# Minibinder design against endoribonuclease YbeY

The target is YbeY from Actinomycetota, an endoribonuclease of a family involved in ribosomal RNA maturation. Its site offers an exposed strand edge, flanked by a hydrophobic patch and by histidines next to an acidic loop.

Target sequence: MTIEITNRSGQLVPSDKCLSLLTYAYGKLELHPDCDLNLTFIDDKEMQELHIKWMDLPGSTDVLSFPMDMPESGDDPVTLGDIVISPRFAEDQATKAGHSINHEIFILATHGLLHILGYDHEDIEDEGVMFALQETIVSEWEEMQ

Starting minibinder, 63 residues: MRRPAVVHRDKERDVYYVFFEHGHTLSAKRFTPEEFRAFLAKHGIPYSSLRFDENDRAKIYIR

Computed backbone of the complex, before any changes:
């Protein structure tokens, strides 16, 4: 199993749909289908602890992404990294944005994958490229559901 | 305008992870030593200015 999804958040999360979304994203991004990726849902307390661990500051985040190996154009698959999502904090963002918690989770999972692959939003041009790709992947996948 | 980022040095793998926060998302970028030196140079940060603590962490400020 190349994409592994673990839920220890204590909430219901759309794990099967996230697997389907990330599988679609692999094809769109031309990733080797055997690249390993981990997606873990955690509660808000654990996410707050991770924020302190990595940033040495109090706070919280909806998604944390941690890259491992950078994929190359060769035939060999790699371990891409870890995506960690707090569905509780994602719910707060979904309410503010006026869409479902599942849609927010789809956005965050895709966002985390793009960060693992080296996309960023350090400036406005990079931000535009990354967010446009994110929106394309999620919207295309959702139209197929 | 400068944003904080946290560098984590992994001596065993000979790599650096730099953690960035944007709004409600936190992400890391993985750098080889050569890539990390280039990253620091891009942001005008001398490597000698880094102060790694006992957990191999250092705070920097980037654009």
């Amino acid at each position: 199993m190349t994409i592994e999804i673990t839920n220890r958040s204590g909430q219901l999360v759309p794990s099967d749909k996230c697997l389907s979304l990330l599988t679609y994203a692999y094809g769109k991004l031309e990733l080797h289908p055997d690249c390993d990726l981990n997606l873990t849902f955690i509660d808000d307390k654990e996410m707050q602890e991770l924020h302190i661990k990595w940033m040495d500051l109090p706070g919280s985040t909806d998604v944390l992404s941690f890259p491992m190996d950078m994929p190359e154009s060769g035939d060999d698959p790699v371990t891409l990294g870890d995506i960690v999502i707090s569905p509780r904090f994602a719910e707060d963002q979904a309410t503010k944005a006026g869409h479902s918690i599942n849609h927010e989770i789809f956005i965050l999972a895709t966002h985390g994958l793009l960060h693992i692959l080296g996309y960023d939003h350090e400036d406005i041009e990079d931000e535009g490229v990354m967010f446009a790709l994110q929106e394309t992947i999620v919207s295309e996948w959702e139209e197929m559901q | 305008m400068r944003r904080p980022a946290v560098v984590h040095r992994d001596k065993e793998r000979d790599v650096y992870y730099v953690f960035f926060e944007h709004g409600h998302t936190l992400s890391a970028k993985r750098f080889t030593p050569e890539e990390f030196r280039a990253f620091l140079a891009k942001h005008g940060i001398p490597y000698s200015s880094l102060r790694f603590d006992e957990n191999d962490r250092a705070k920097i400020y980037i654009r």

Nothing here has been tested at the bench: structures and effects on binding alike are computed. Initially, binder strand 3 pairs with target Val63 and Ser65, while binder Phe19 and Leu26 cover the patch around target Trp54, Met55 and Leu64. Each round edits the incumbent, the best design so far, and edits carry forward only if they improve on it. Edited residues always belong to the binder.

Round 1. Phe19 to Val, Leu26 to Gly and Arg57 to Ile sharply decrease predicted affinity. No reliable complex emerges. Phe19, on strand 2, and Leu26, on strand 3, both rest against target Leu64 in the incumbent, so shrinking them probably strips away hydrophobic cover. Glycine may also loosen the paired strand.

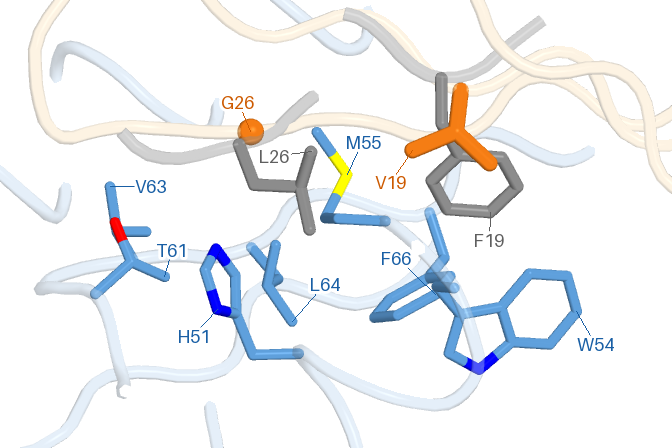
Leu26 to Gly and Phe19 to Val near target Trp54, Met55 and Leu64, with old side chains gray, new ones orange and target residues blue. Only one of the repeated predictions is pictured each time, with dashes for its possible hydrogen bonds; the text goes by what most predictions agree on, which may be fewer bonds.

Round 2. With Phe19 to Ile, Thr25 to Gln and Arg57 to Tyr, the design ranks far worse. Its placement is uncertain, leaving the cause open. The longer glutamine may not fit where Thr25 meets target Val63 and His111, and Arg57's hydrogen bond to the target's Lys53 backbone is also at stake.

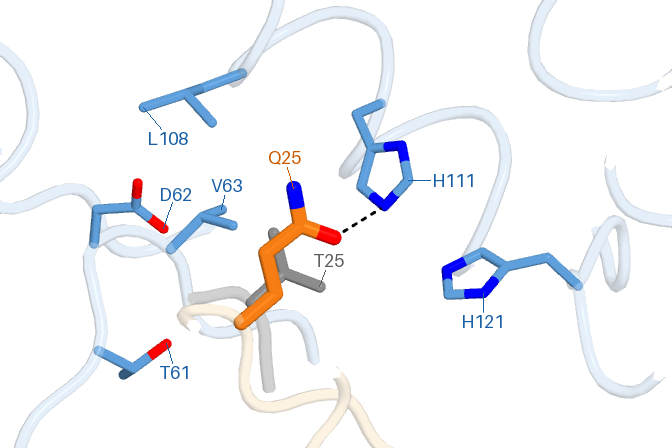
Thr25 to Gln near target Thr61, Val63 and His111.

Round 3. His8 to Arg, Lys29 to Arg and Lys59 to Tyr rank far worse, without a dependable docking arrangement. In the incumbent, His8 on strand 1 lies against target Trp54 and hydrogen-bonds to its backbone, while Lys29 forms a salt bridge with target Asp120. Arginine may have the wrong shape for either role.

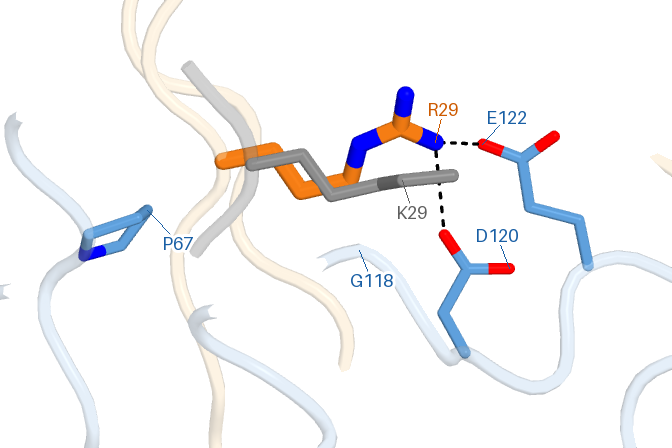
Lys29 to Arg near target Asp120 and Glu122.

Round 4. Phe19 to Trp, Phe20 to Leu, His24 to Phe and Leu26 to Tyr bring a large decrease in predicted affinity. The binder cannot be placed with confidence. Larger rings at positions 19 and 26 may crowd each other over target Leu64.

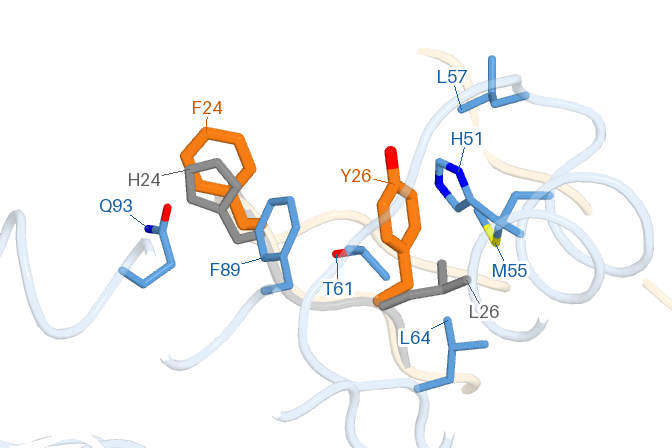
Leu26 to Tyr and His24 to Phe near target Met55, Leu64 and Gln93.

Round 5. Tyr17 to Leu, Ser27 to Thr and Lys59 to Arg leave the ranking essentially unchanged. Contact with target Phe66 and a hydrogen bond to target His115 disappear, while Arg59 on strand 4 reaches the target's Met55 backbone and Leu57. Gains and losses may cancel, and the starting design remains the incumbent.

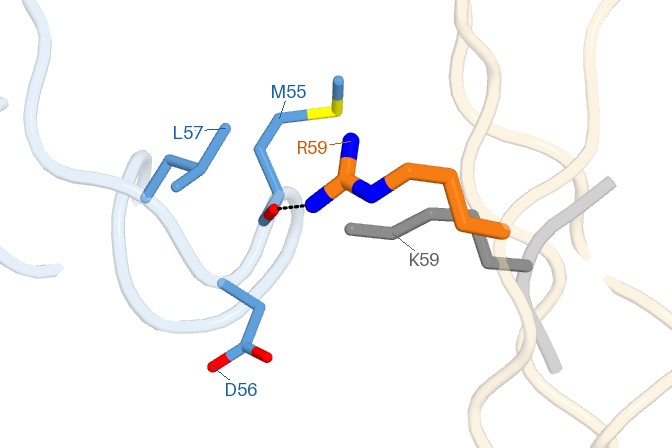
Lys59 to Arg near target Met55, Asp56 and Leu57.

Round 6. Pro4 to Arg, His22 to Asp and Thr25 to Ser increase predicted affinity, and all carry forward. Where proline only grazes target Met55, Arg4 hydrogen-bonds to that backbone and lies along target Leu57. Asp22 keeps the bond to target His121, and a carboxylate plausibly suits this histidine cluster. Ser25 gives up threonine's packing but retains the backbone bond to target Thr61.

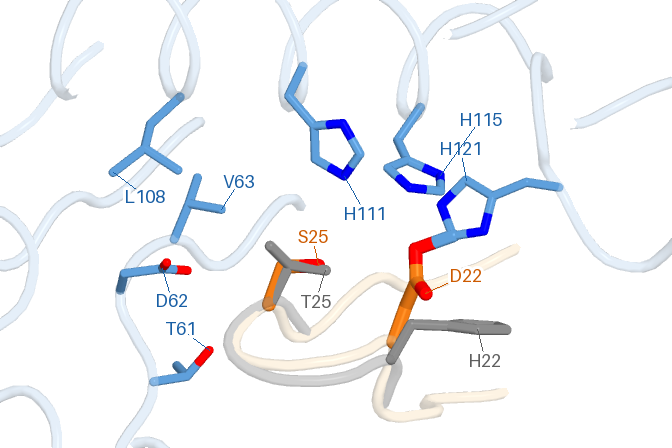
Thr25 to Ser and His22 to Asp near target Thr61, His111 and His121.

Round 7. After Ser27 to Tyr and Phe39 to Tyr, the design ranks better and becomes the incumbent. Tyr27 loses serine's hydrogen bond to target His115 but still leans on it. On the binder's helix, Tyr39's added hydroxyl turns a marginal contact with target Glu122 into a hydrogen bond. Either edit could be responsible.

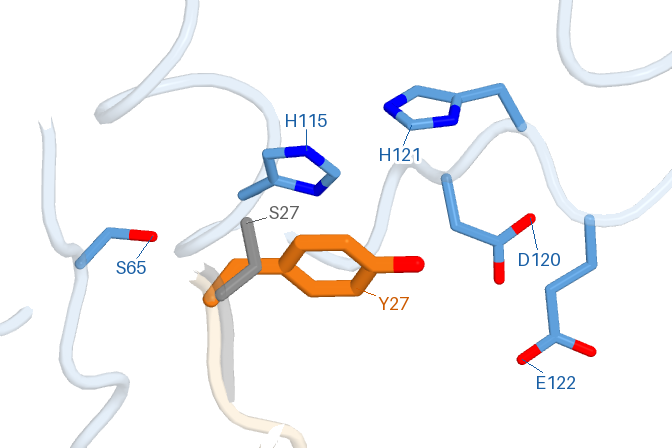
Ser27 to Tyr near target His115, Asp120 and His121.

Round 8. Phe19 to Leu, Tyr27 to Phe and Arg30 to Ala decrease predicted affinity. Leu19 retains target Trp54 but misses Leu64 and Phe66, and Ala30 gives up most of arginine's contact with target Pro67 and Met68. Phe27 still meets target His115 and adds His121, so the other two edits are likelier causes.

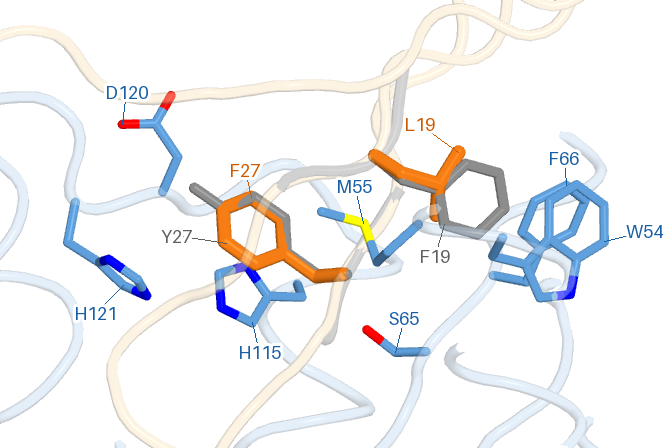
Phe19 to Leu and Tyr27 to Phe near target Trp54, Phe66 and His115.

Round 9. Asp14 to Asn and Lys59 to Val rank about level with the incumbent and are dropped. Position 14 has no lasting target contact either way. Val59 loses lysine's salt bridge to target Asp56, suggesting that this charge pair is dispensable.

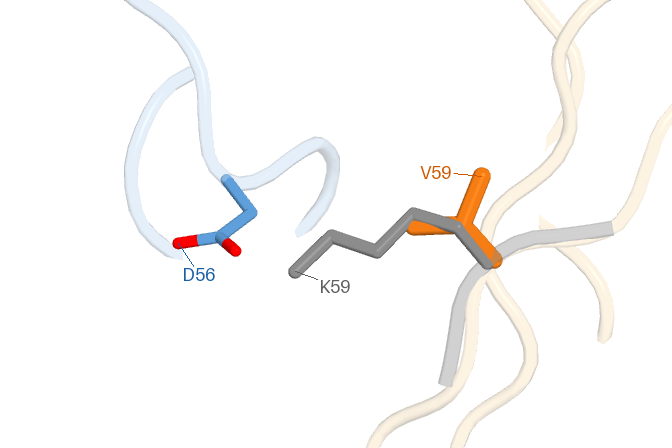
Lys59 to Val near target Asp56.

Round 10. Arg3 to His, Phe20 to His, Asp22 to Gly and Arg30 to Trp rank far worse. Gly22 forfeits the hydrogen bond to target His121, and Trp30 keeps target Pro67 but not Met68. Binder Phe19 also leaves target Leu64. A new bond from His20 to target Glu122 apparently cannot compensate.

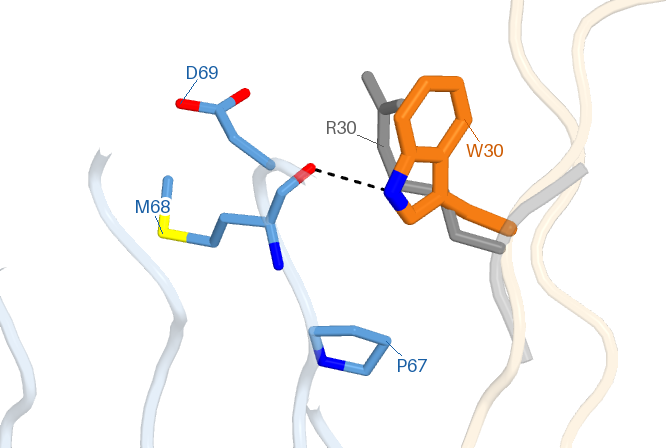
Arg30 to Trp near target Pro67 and Met68.

Round 11. With His8 to Gln, Phe20 to His, Glu21 to Thr and Arg57 to Trp, predicted affinity decreases steeply. Gln8 hardly reaches target Trp54, and Thr21 loses the hydrogen bond to target His51. Trp57 trades a salt bridge with target Asp56 for contact with Trp54. These polar losses probably outweigh His20's bond to target Glu122.

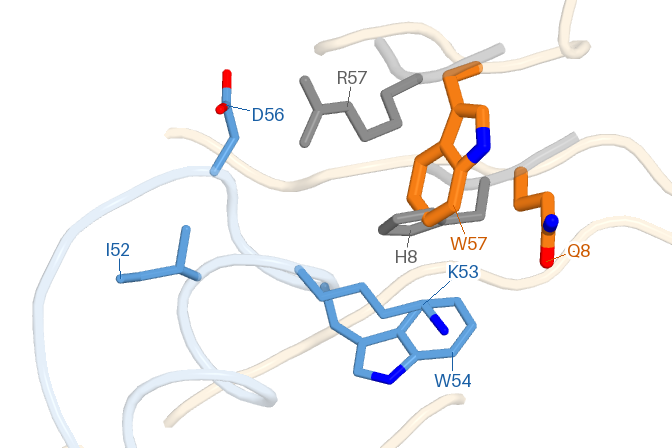
Arg57 to Trp and His8 to Gln near target Trp54 and Asp56.

Round 12. Glu21 to Gln and His24 to Thr make little difference to the ranking, and the incumbent stays. Gln21 preserves the hydrogen bond to target His51, suggesting that reach matters more than charge. In the loop before strand 3, Thr24 keeps its backbone bonds and exchanges a side-chain bond to target Gln93 for one to Asp62.

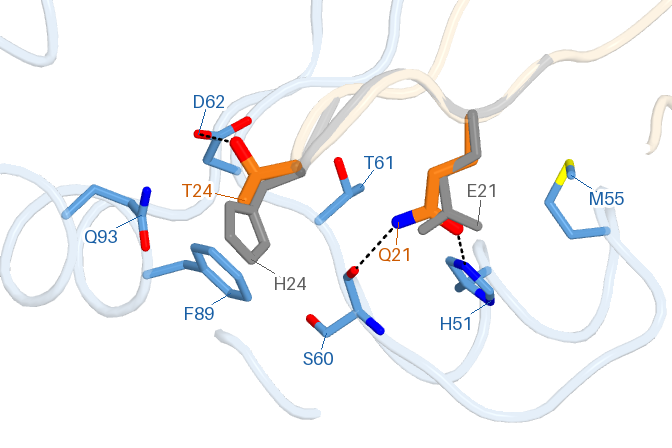
His24 to Thr and Glu21 to Gln near target His51, Asp62 and Gln93.

Round 13. Asp22 to Gln, Leu26 to Phe, Tyr27 to Leu and Ala28 to Leu greatly decrease predicted affinity. The complex is too uncertain to show new contacts. Positions 26 and 28 normally pair with the target backbone at Val63 and Ser65, and extra bulk may hold the strands apart.

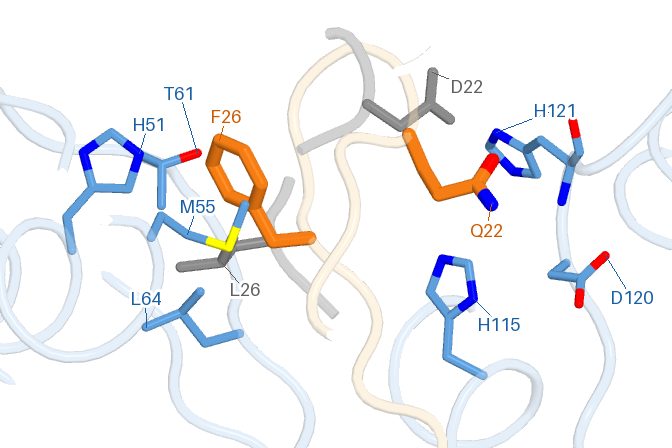
Leu26 to Phe and Asp22 to Gln near target Met55, Leu64 and His121.

Round 14. The combination of His8 to Thr, Leu26 to Phe and Tyr27 to Gln ranks worse. Phe26 reaches target Leu50 and His51 but loses its backbone bonds to Thr61 and Ser65, as though the ring displaces the strand. Thr8 scarcely meets target Trp54. Gln27 gains bonds to target Ser65, apparently too little to offset this.

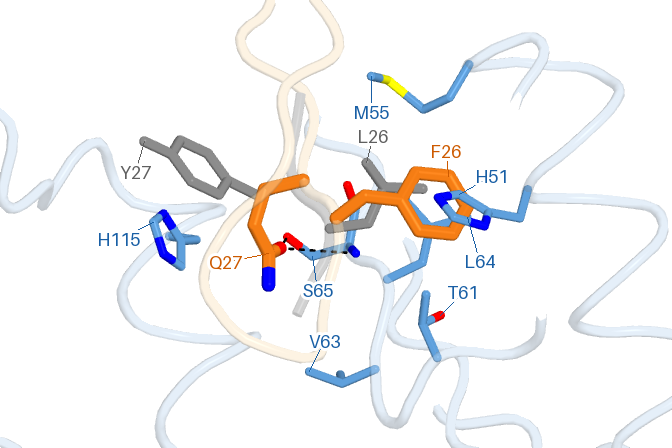
Leu26 to Phe and Tyr27 to Gln near target His51, Ser65 and His115.

Round 15. Phe20 to Leu, Phe36 to Leu, His43 to Gln and Tyr47 to Phe increase predicted affinity and are kept. None of these positions does more than brush the target, so their contacts do not explain the gain. The fold may settle differently: binder Glu21 and Tyr39 gain packing against target Met55 and Glu122, respectively.

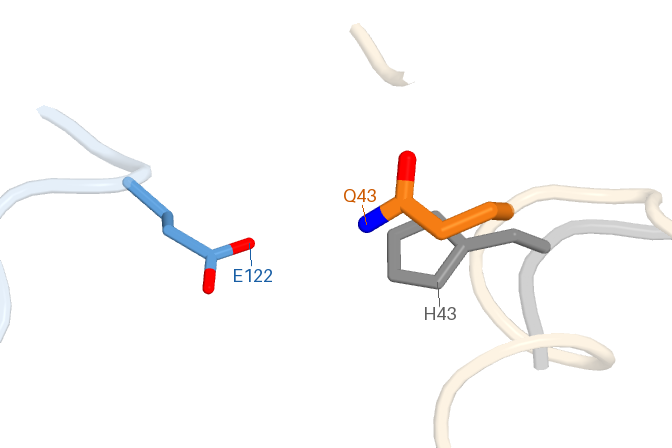
His43 to Gln near target Glu122.

Round 16. With Arg4 to Phe, Asp22 to His, Tyr27 to Ser and Tyr39 to Phe, the design ranks worse. In this incumbent Asp22 hydrogen-bonds to target His111, His115 and His121, whereas His22 reaches only the last. Ser27 lacks tyrosine's contact with target Asp120 and His121, and the phenylalanines lose bonds to target Met55 and Glu122. Any of these losses may contribute.

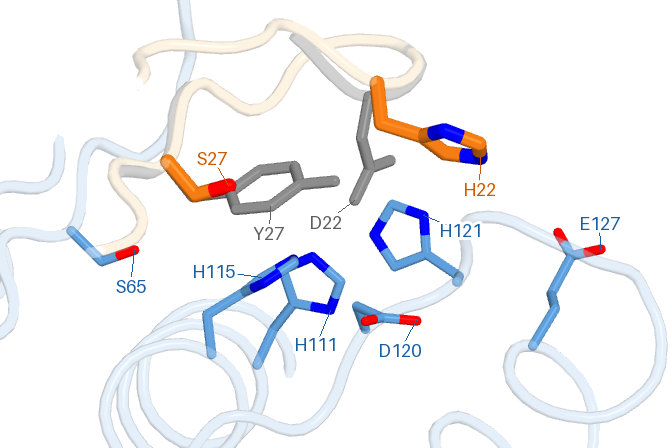
Asp22 to His and Tyr27 to Ser near target His111, His115 and His121.

Round 17. Arg4 to Ser, Phe19 to Ile and His24 to Tyr produce a large decrease in predicted affinity. Ser4 loses the bond to the target's Met55 backbone. Ile19 touches target Trp54 and Met55 but leaves Leu64 and Phe66, and Tyr24 moves from target Phe89 and Gln93 onto Asp62. As in round 8, an aliphatic residue at 19 seems unable to span the patch.

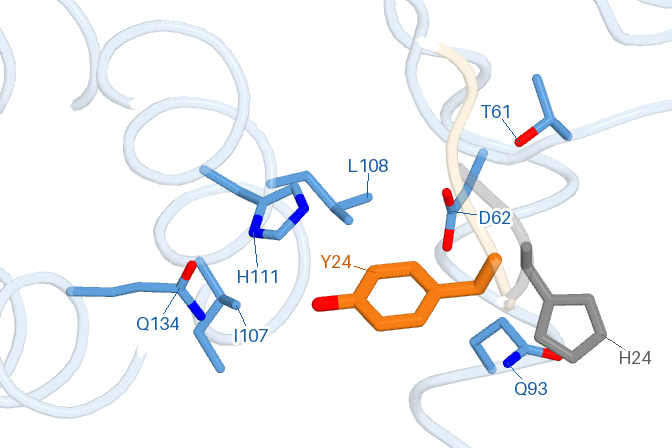
His24 to Tyr near target Thr61, Asp62 and Gln93.

Round 18. Glu21 to Asn, His24 to Asn and Ala28 to Thr rank far worse. Asn21, like threonine earlier, appears too short to bond with target His51, and Asn24 loses target Gln93. Thr28 bonds to the target's Ser65 backbone through its side chain in place of its main chain, which may weaken the strand pairing.

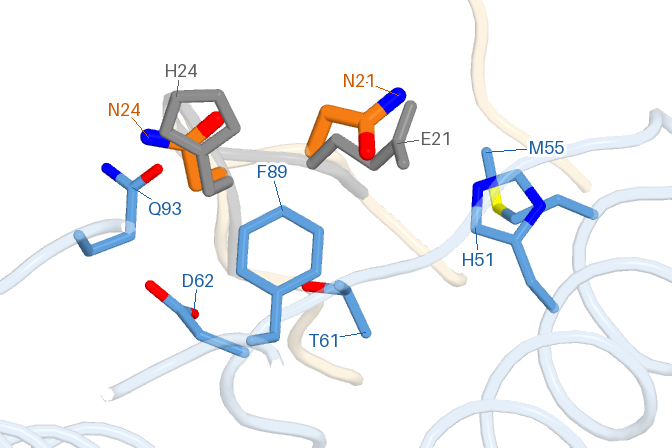
His24 to Asn and Glu21 to Asn near target His51, Phe89 and Gln93.

Round 19. Lys42 to Arg, Lys59 to Tyr and Ile62 to Val rank better and are retained. Tyr59 replaces the salt bridge to target Asp56 with a hydrogen bond while still lying against it. Arg42 only skims target Glu122, and Val62 has no lasting target contact. Binder Leu26 and Arg30 pick up target His51 and Pro67, respectively, so the benefit may be partly indirect.

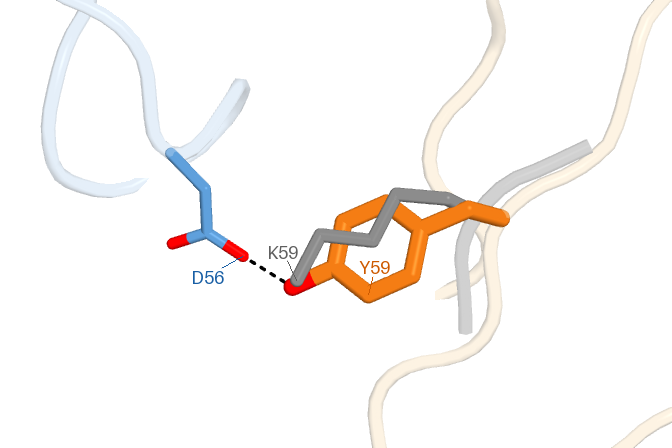
Lys59 to Tyr near target Asp56.

The round 19 design is the best overall, combining the edits of rounds 6, 7, 15 and 19. It ranks far better than the start, and its interface is predicted with confidence.

Final sequence: MRRRAVVHRDKERDVYYVFLEDGHSLYAKRFTPEELRAYLARQGIPFSSLRFDENDRAYIYVR

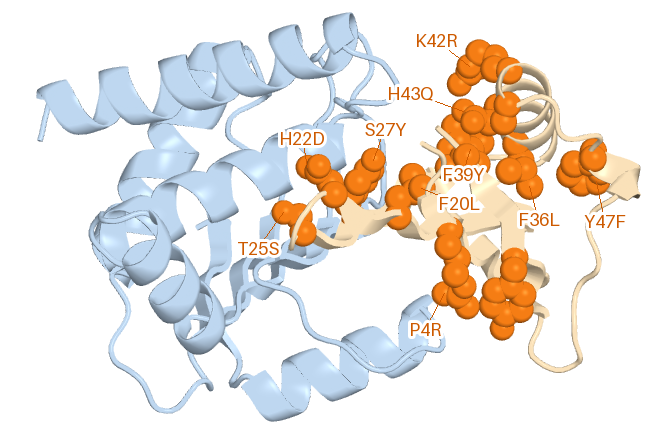
The final complex, with the target pale blue, the binder pale orange and side chains that differ from the start as orange spheres.

The predictions favor a binder whose residues 24 to 28 pair with the target backbone from Thr61 to Ser65. Because edits always come in groups, individual preferences are inferences. Phe19 and Leu26 appear well sized for the target's Trp54, Met55, Leu64 and Phe66, supported by a small Ala28, His8 against target Trp54 and Arg30 along target Pro67 and Met68. Every design that changes any of these five binder residues ranks worse.

Around that core, the predictions favor a long polar side chain at 21 for target His51, aspartate at 22 and tyrosine at 27 for the target's histidine cluster, and hydrogen-bond donors at 4, 57 and 59 for the target's Lys53 to Asp56 stretch. Bonds to target Glu122 seem optional, since the final design lacks them. The changes to avoid are resizing the anchors at 19 and 26, shortening position 21, and adding bulk at 28.